Scientist: A cysteine sits amid acidic side chains on a helix of our target, the very-short-patch-repair endonuclease from Bacteroidales. The binder is a nanobody, and both chains are numbered sequentially, without an antibody scheme.

The target is: MRNEDDKLMNRKDQKGNRKRLRRTATPSEKGLWKLLKELRPYGILFHRQHSIGKYIVDFYCPKIRLVIELDGQSHVGNEEYDIYREEYIKQVAGVRFLRYENKFVFEHPDCILADIKEIWNSCL

The starting binder is: QLQLVESGGGLVQAGGSLRLSCTASGSASRMGWFRQGPGKEREFVAVIYLSVGKTYYVDSVKGRFTISRDNAKNTLYLQMNSLKSEDTAVYYCAAMSVIRGGRWYWGKGTRVTVSS

Colleague: Every structure and binding outcome here comes from computed models of the complex, with nothing measured. Each variant is made from, and compared with, the best design so far, our baseline.

Scientist: Binder Tyr56 packs against and hydrogen-bonds to target His108, while binder Ile99 rests on target Glu118 and Ser122. Does binding survive Y56L/I99V intact?

Colleague: Yes, and it is predicted to improve, so this becomes the baseline. Leu56 loses the hydrogen bond but touches target Phe104 as well as His108. Val99 keeps both partners, and binder Lys54 gains contact with target Cys111. The smaller side chains may fit more comfortably, though neither change is isolated.

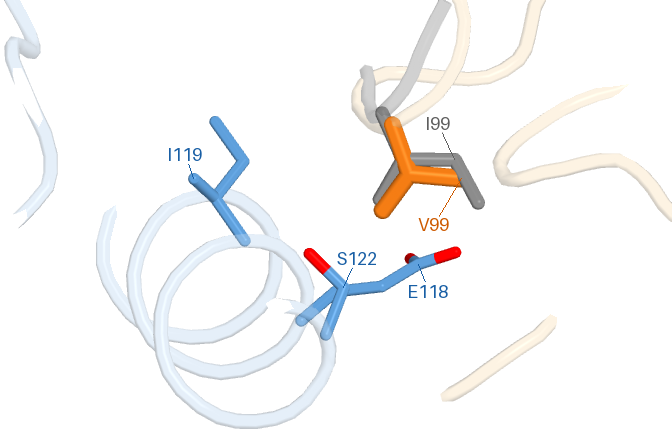
I99V beside target Glu118, Ile119 and Ser122, with the old side chain gray, the new one orange and target residues blue. Each close-up shows one of several predicted models, with close polar atoms joined by dashes; some don't hold up in repeat predictions, and the text doesn't count them.

Scientist: Binder Arg30 forms a salt bridge with target Asp115, and Val99 touches the target's Glu118 and Ser122. Is R30Y/V99I harmful or helpful?

Colleague: Very harmful, apparently: the prediction finds no reliable pose. Tyrosine cannot replace arginine's charge, a plausible cause, though the restored isoleucine may contribute.

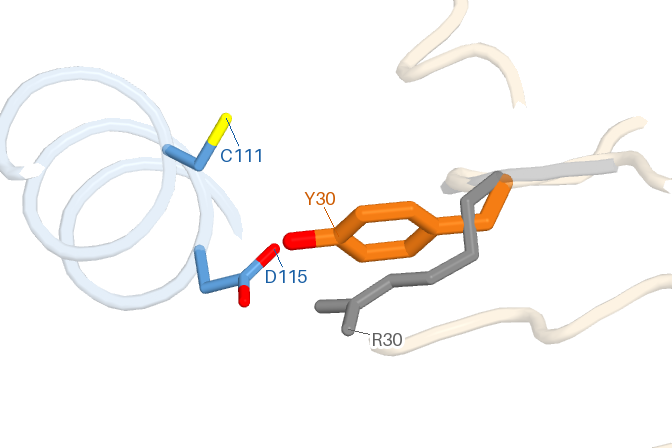
R30Y laid onto the baseline pose, near target Cys111 and Asp115.

Scientist: Binder Tyr49 lies against target Phe104 and Cys111, and Val52 grazes target Asp110, Cys111 and Ala114. Binder Leu50 and Ser97 make no consistent contact. How should Y49W/L50V/V52I/S97N rank against the baseline?

Colleague: Above it in predicted binding, so all four changes carry forward. Trp49 keeps the packing and adds hydrogen bonds to target Asp115 and the Cys111 backbone. Ile52 settles against target Cys111 and Ala114, Asn97 brushes target Glu118, and Val50 still has no steady partner. The indole's hydrogen-bond donor and isoleucine's extra carbon are likely contributors, but their shares are unknown.

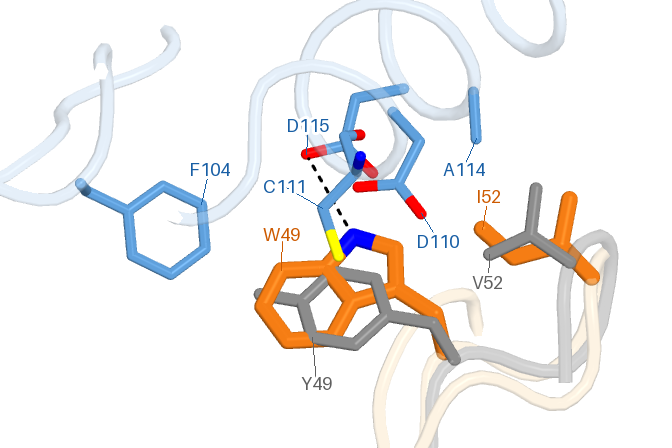
Y49W/V52I with target Phe104, Cys111, Ala114 and Asp115.

Scientist: Binder Gly101 hydrogen-bonds through its backbone to target Lys90, while binder Arg103 has no steady partner. Does binding survive G101Q/R103G intact?

Colleague: Yes, and modelled binding improves, making this the baseline. In place of that bond, Gln101 packs against target Arg96 and Phe97 and hydrogen-bonds to the Phe97 backbone. Gly103 remains unengaged. Glutamine's reach and amide seem to suit this target strand, although glycine at 103 could also alter the binder's loop.

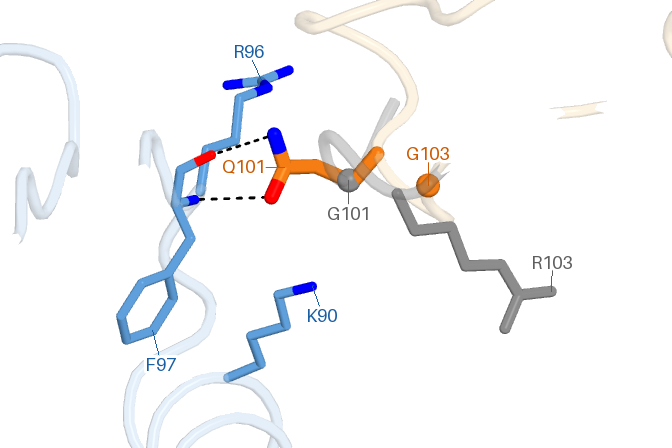
G101Q/R103G with target Lys90, Arg96 and Phe97.

Scientist: Binder Trp49 engages target Phe104, Cys111 and Asp115, Ser51 skims target Ala114, and Ile52 now covers target Asp110, Cys111 and Ala114. Binder Val98 sits against target Leu98, Glu118 and Ile119. Is W49N/S51M/I52D/V98F harmful or helpful?

Colleague: Very harmful in the model, which cannot place the binder confidently. Losing the indole, putting aspartate near target Asp110 and crowding valine's site are all possible causes.

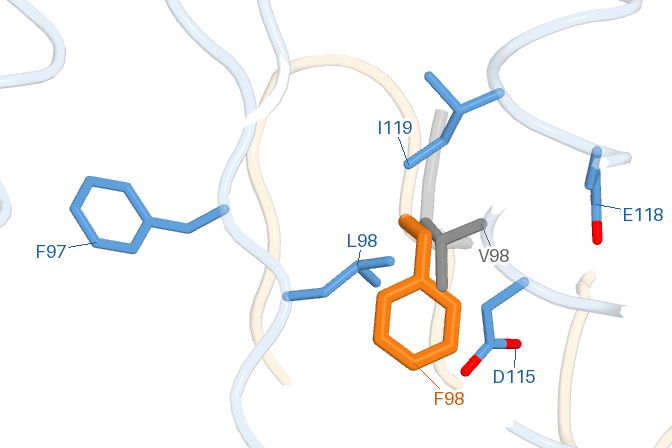
V98F laid onto the baseline pose, among target Leu98, Asp115, Glu118 and Ile119.

Scientist: Binder Leu56 touches target Phe104 and His108, and Gln101 holds target Arg96 and Phe97. Where does L56Y/Q101G rank?

Colleague: Below the baseline in predicted binding. Tyr56 keeps both partners and adds packing and a hydrogen bond with target Lys103, and binder Val98 picks up target Asp115. Gly101, however, only grazes target Lys90, Arg96 and Phe97. Losing the hold on the strand may outweigh those gains.

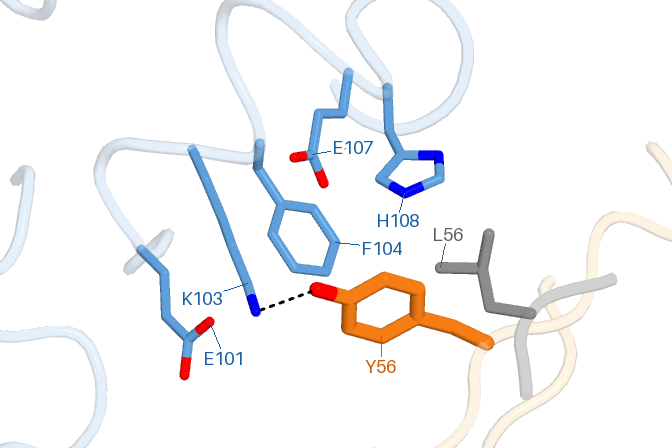
L56Y near target Lys103, Phe104 and His108.

Scientist: Binder Lys54 salt-bridges to target Asp110, hydrogen-bonds to His108 and touches Cys111. Binder Ile52 and Leu56 pack on either side, reaching target Ala114 and Phe104 respectively, and Arg30 pairs with target Asp115. Does binding survive R30K/I52T/K54R/L56Q intact?

Colleague: No, it is predicted to weaken greatly, with no dependable pose. Both charges remain, so the cause may be their altered geometry, the polar replacements for two hydrophobic residues, or both.

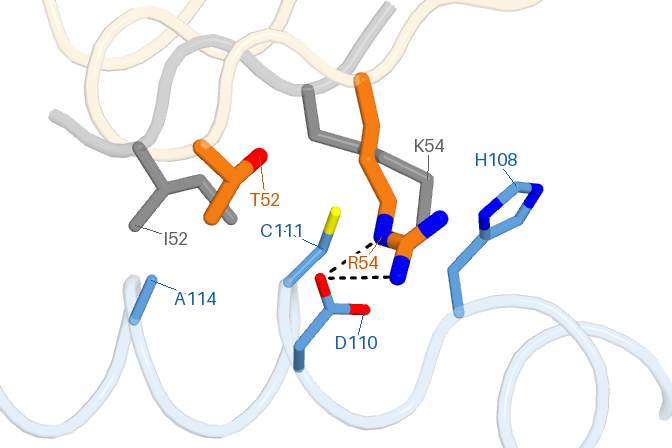
K54R/I52T with target His108, Asp110, Cys111 and Ala114.

Scientist: Binder Trp49 hydrogen-bonds to target Asp115 besides packing, and Ile52 covers target Asp110, Cys111 and Ala114. Is W49F/I52V harmful or helpful?

Colleague: Harmful, by the prediction. Phe49 still meets target Phe104 and Cys111, but its ring cannot donate that hydrogen bond, and the shorter Val52 hardly reaches isoleucine's partners. Either loss could explain the decline.

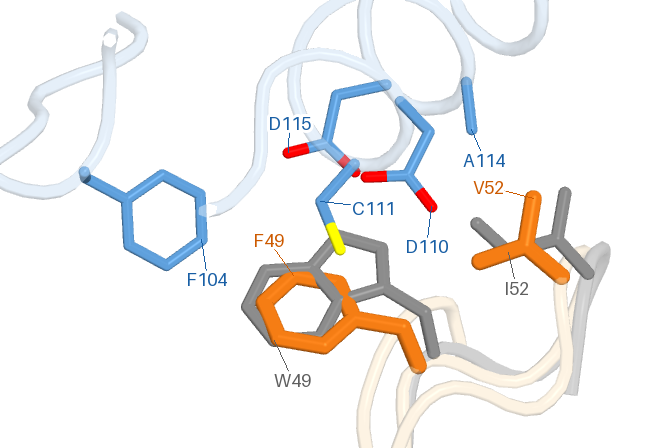
W49F/I52V with target Phe104, Asp110, Cys111, Ala114 and Asp115.

Scientist: Binder Val99 packs against target Glu118, Ile119 and Ser122, and its backbone bonds to target Arg96. With binder Ile52 on that same Asp110, Cys111 and Ala114 patch, how should I52L/V99H rank?

Colleague: Far below the baseline in computed binding. Leu52 loses target Ala114, and His99 loses target Glu118 while keeping its other contacts. Binder Gln101 also lets go of target Arg96 and Phe97. The bulkier histidine may displace its loop, while leucine's different branching may fit the helix less well.

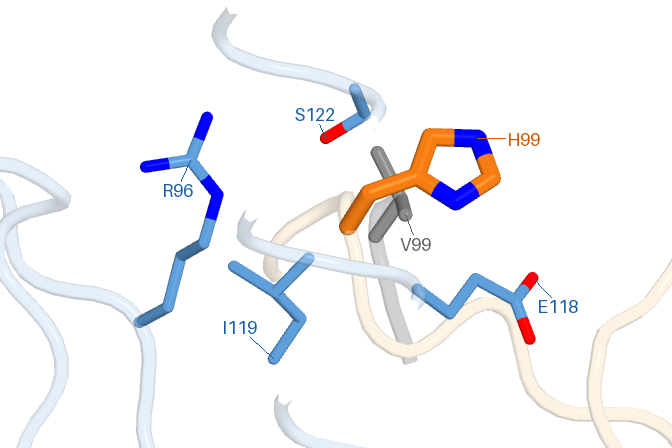
V99H with target Arg96, Glu118, Ile119 and Ser122.

Scientist: Binder Val98 and Val99 together cover target Leu98, Glu118, Ile119 and Ser122. Does binding survive V98Q/V99Q intact?

Colleague: No, predicted binding falls sharply, and no trustworthy pose emerges. Long, polar glutamines probably make poor substitutes for compact valines against the target's leucine and isoleucine.

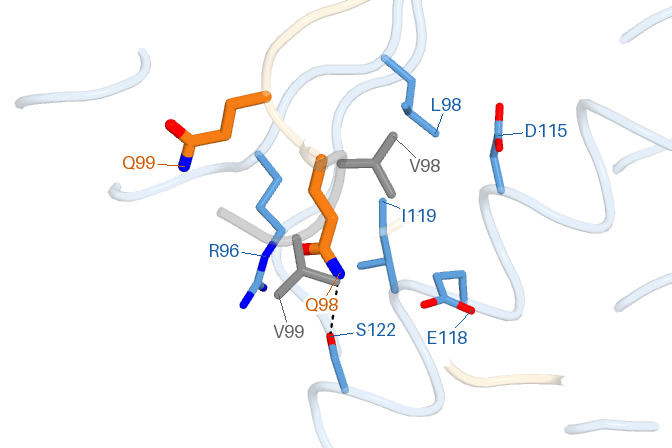
V98Q/V99Q with target Leu98, Glu118, Ile119 and Ser122.

Scientist: Binder Arg30 pairs with target Asp115, and Leu56 spans target Phe104 and His108. Is R30K/L56T harmful or helpful?

Colleague: Very harmful, the model suggests, even though Lys30 keeps the salt bridge. Thr56 touches only target His108, and binder Val99 loses its backbone bond to target Arg96, although binder Val98 gains target Asp115. Lost packing against Phe104 may matter, but these contacts don't fully explain so large a drop.

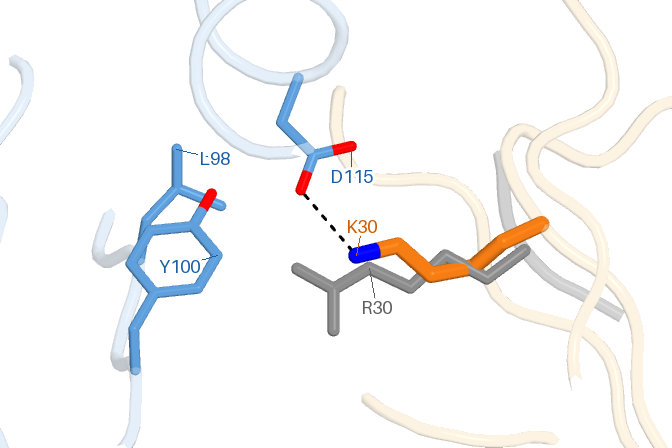
R30K near target Leu98, Tyr100 and Asp115.

Scientist: Binder Trp49 and Leu56 share target Phe104, with Trp49 also bonding to Asp115. Binder Asn97 brushes target Glu118, against which Val99 packs. Where does W49Y/L56Y/N97D/V99L rank?

Colleague: Far below the baseline in predicted binding. Both tyrosines keep the packing, but Tyr49 touches target Asp115 without a hydrogen bond. Asp97 puts a negative charge near target Glu118, and Leu99 loses contact with that glutamate. Repulsion and the missing bond may both contribute.

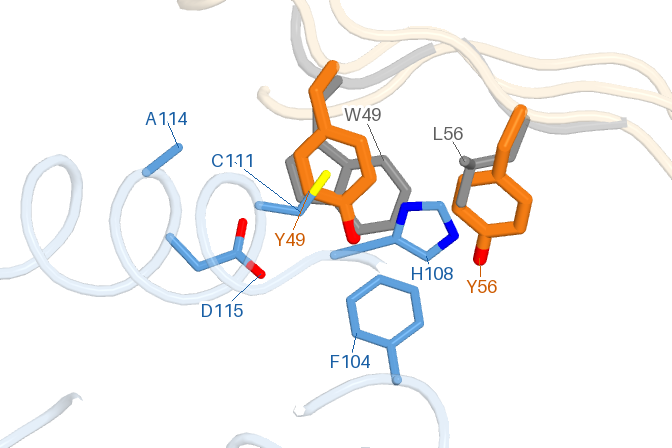
W49Y/L56Y with target Phe104, His108, Cys111 and Asp115.

Scientist: Binder Ile52 sits over target Asp110, Cys111 and Ala114, while Val99 combines helix packing with its backbone bond to target Arg96. Does binding survive I52Q/V99P intact?

Colleague: No, it is expected to weaken severely, and the pose is uncertain. Proline restricts the backbone and lacks an amide hydrogen, so it may distort the loop, while glutamine makes a packing position polar.

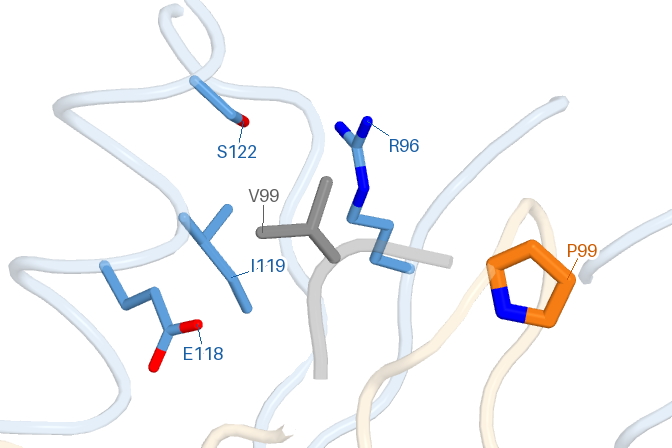
V99P laid onto the baseline pose, near target Arg96, Glu118, Ile119 and Ser122.

Scientist: Binder Ser29 hydrogen-bonds to target Glu118, Leu56 meets target Phe104 and His108, and Val98 and Val99 both touch target Glu118 and Ile119. Is S29Y/L56S/V98R/V99D harmful or helpful?

Colleague: Very harmful, apparently, with no convincing predicted placement. Burying charges where the valines sit is probably costly, but four simultaneous changes leave the cause open.

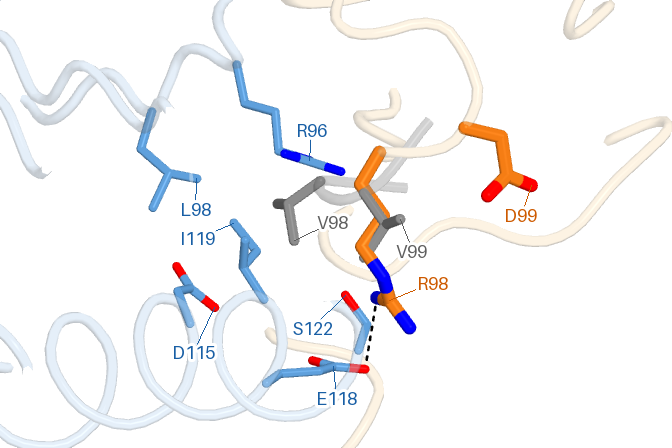
V98R/V99D with target Arg96, Leu98, Glu118 and Ile119.

Scientist: Binder Ser29 and Arg30 hold target Glu118 and Asp115 respectively. Binder Ser51 skims target Ala114, and Leu56 lies against target Phe104 and His108. How should S29T/R30Y/S51F/L56H rank?

Colleague: Far below the baseline, as modelled, and without a reliable pose. Tyrosine again removes the charge at binder position 30, though the bulky Phe51 or the other changes could also interfere.

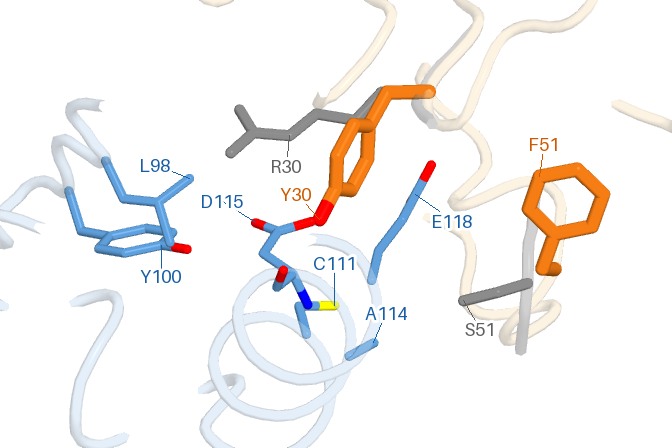
R30Y/S51F laid onto the baseline pose, near target Cys111, Ala114, Asp115 and Glu118.

Scientist: Binder Ser29 bonds to target Glu118, and Lys54 engages target His108, Asp110 and Cys111. Does binding survive S29R/K54R intact?

Colleague: No, computed binding deteriorates greatly, and the binder's placement is unresolved. Arginine complements these acidic partners in charge, so its size or hydrogen-bond geometry may be the problem at either position.

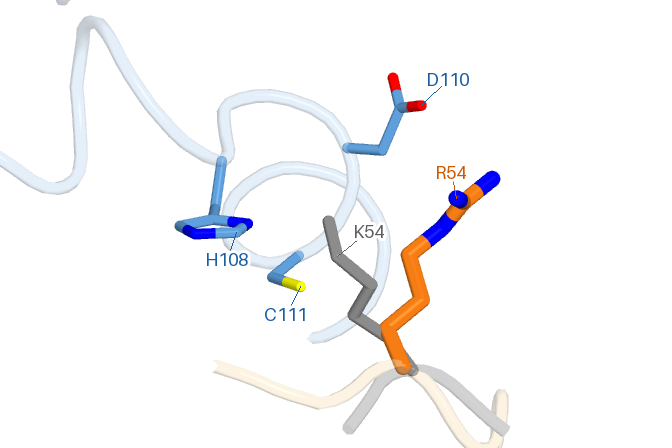
K54R with target His108, Asp110 and Cys111.

Scientist: Binder Ser51 only just reaches target Ala114, while Lys54 has its salt bridge to target Asp110 and hydrogen bond to His108. Is S51A/K54D harmful or helpful?

Colleague: Harmful, according to the prediction. Ala51 has no steady contact, and Asp54 keeps only the packing against target Cys111. Binder Val99 loses its bond to target Arg96, while Val98 gains target Asp115. Losing lysine's polar interactions through charge reversal is the likelier cause.

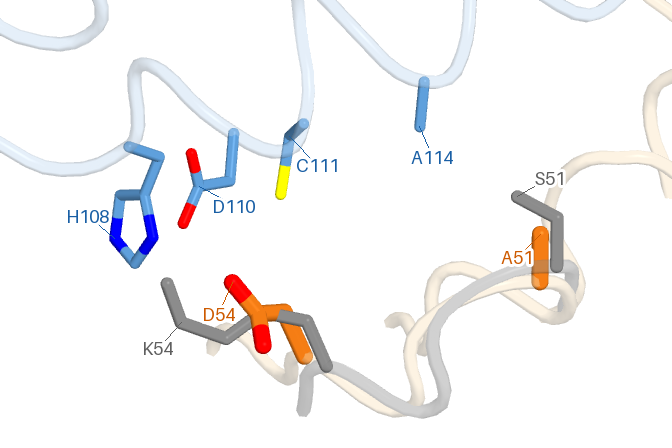
K54D/S51A with target His108, Asp110, Cys111 and Ala114.

Scientist: Which design comes out best overall?

Colleague: The one carrying Y49W/L50V/V52I/Y56L/S97N/I99V/G101Q/R103G. Its predicted binding is far better than the starting binder's, and its interface is modelled confidently.

Its sequence is: QLQLVESGGGLVQAGGSLRLSCTASGSASRMGWFRQGPGKEREFVAVIWVSIGKTLYVDSVKGRFTISRDNAKNTLYLQMNSLKSEDTAVYYCAAMNVVRQGGWYWGKGTRVTVSS

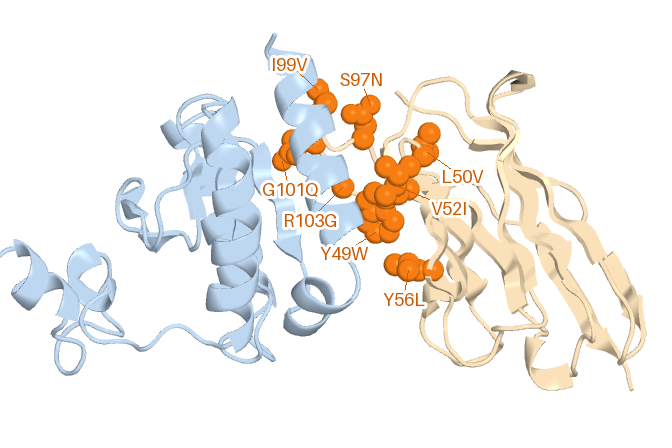
The whole final complex, with the target pale blue, the binder pale orange and side chains that differ from the start as orange spheres.

Scientist: So what does this target want from a binder?

Colleague: The predictions favor closely fitted packing bordered by specific polar contacts. Around target Phe104 and Cys111, that means binder Trp49, an aromatic that also hydrogen-bonds to target Asp115, with hydrophobic Ile52 and Leu56. Around target Ile119, it means compact valines at binder positions 98 and 99. Binder Ser29, Arg30 and Lys54 supply a hydroxyl and two positive charges for target Glu118, Asp115 and Asp110 respectively, while binder Gln101 offers an amide to the target's Phe97 backbone.

They disfavor bulky, polar or proline replacements for the valines, polar residues at binder positions 52 and 56, and acids facing the target's acids. Variants that swap lysine and arginine also fare poorly, so preserving charge is no guarantee. Because every variant combines changes, each preference for a single position remains an inference.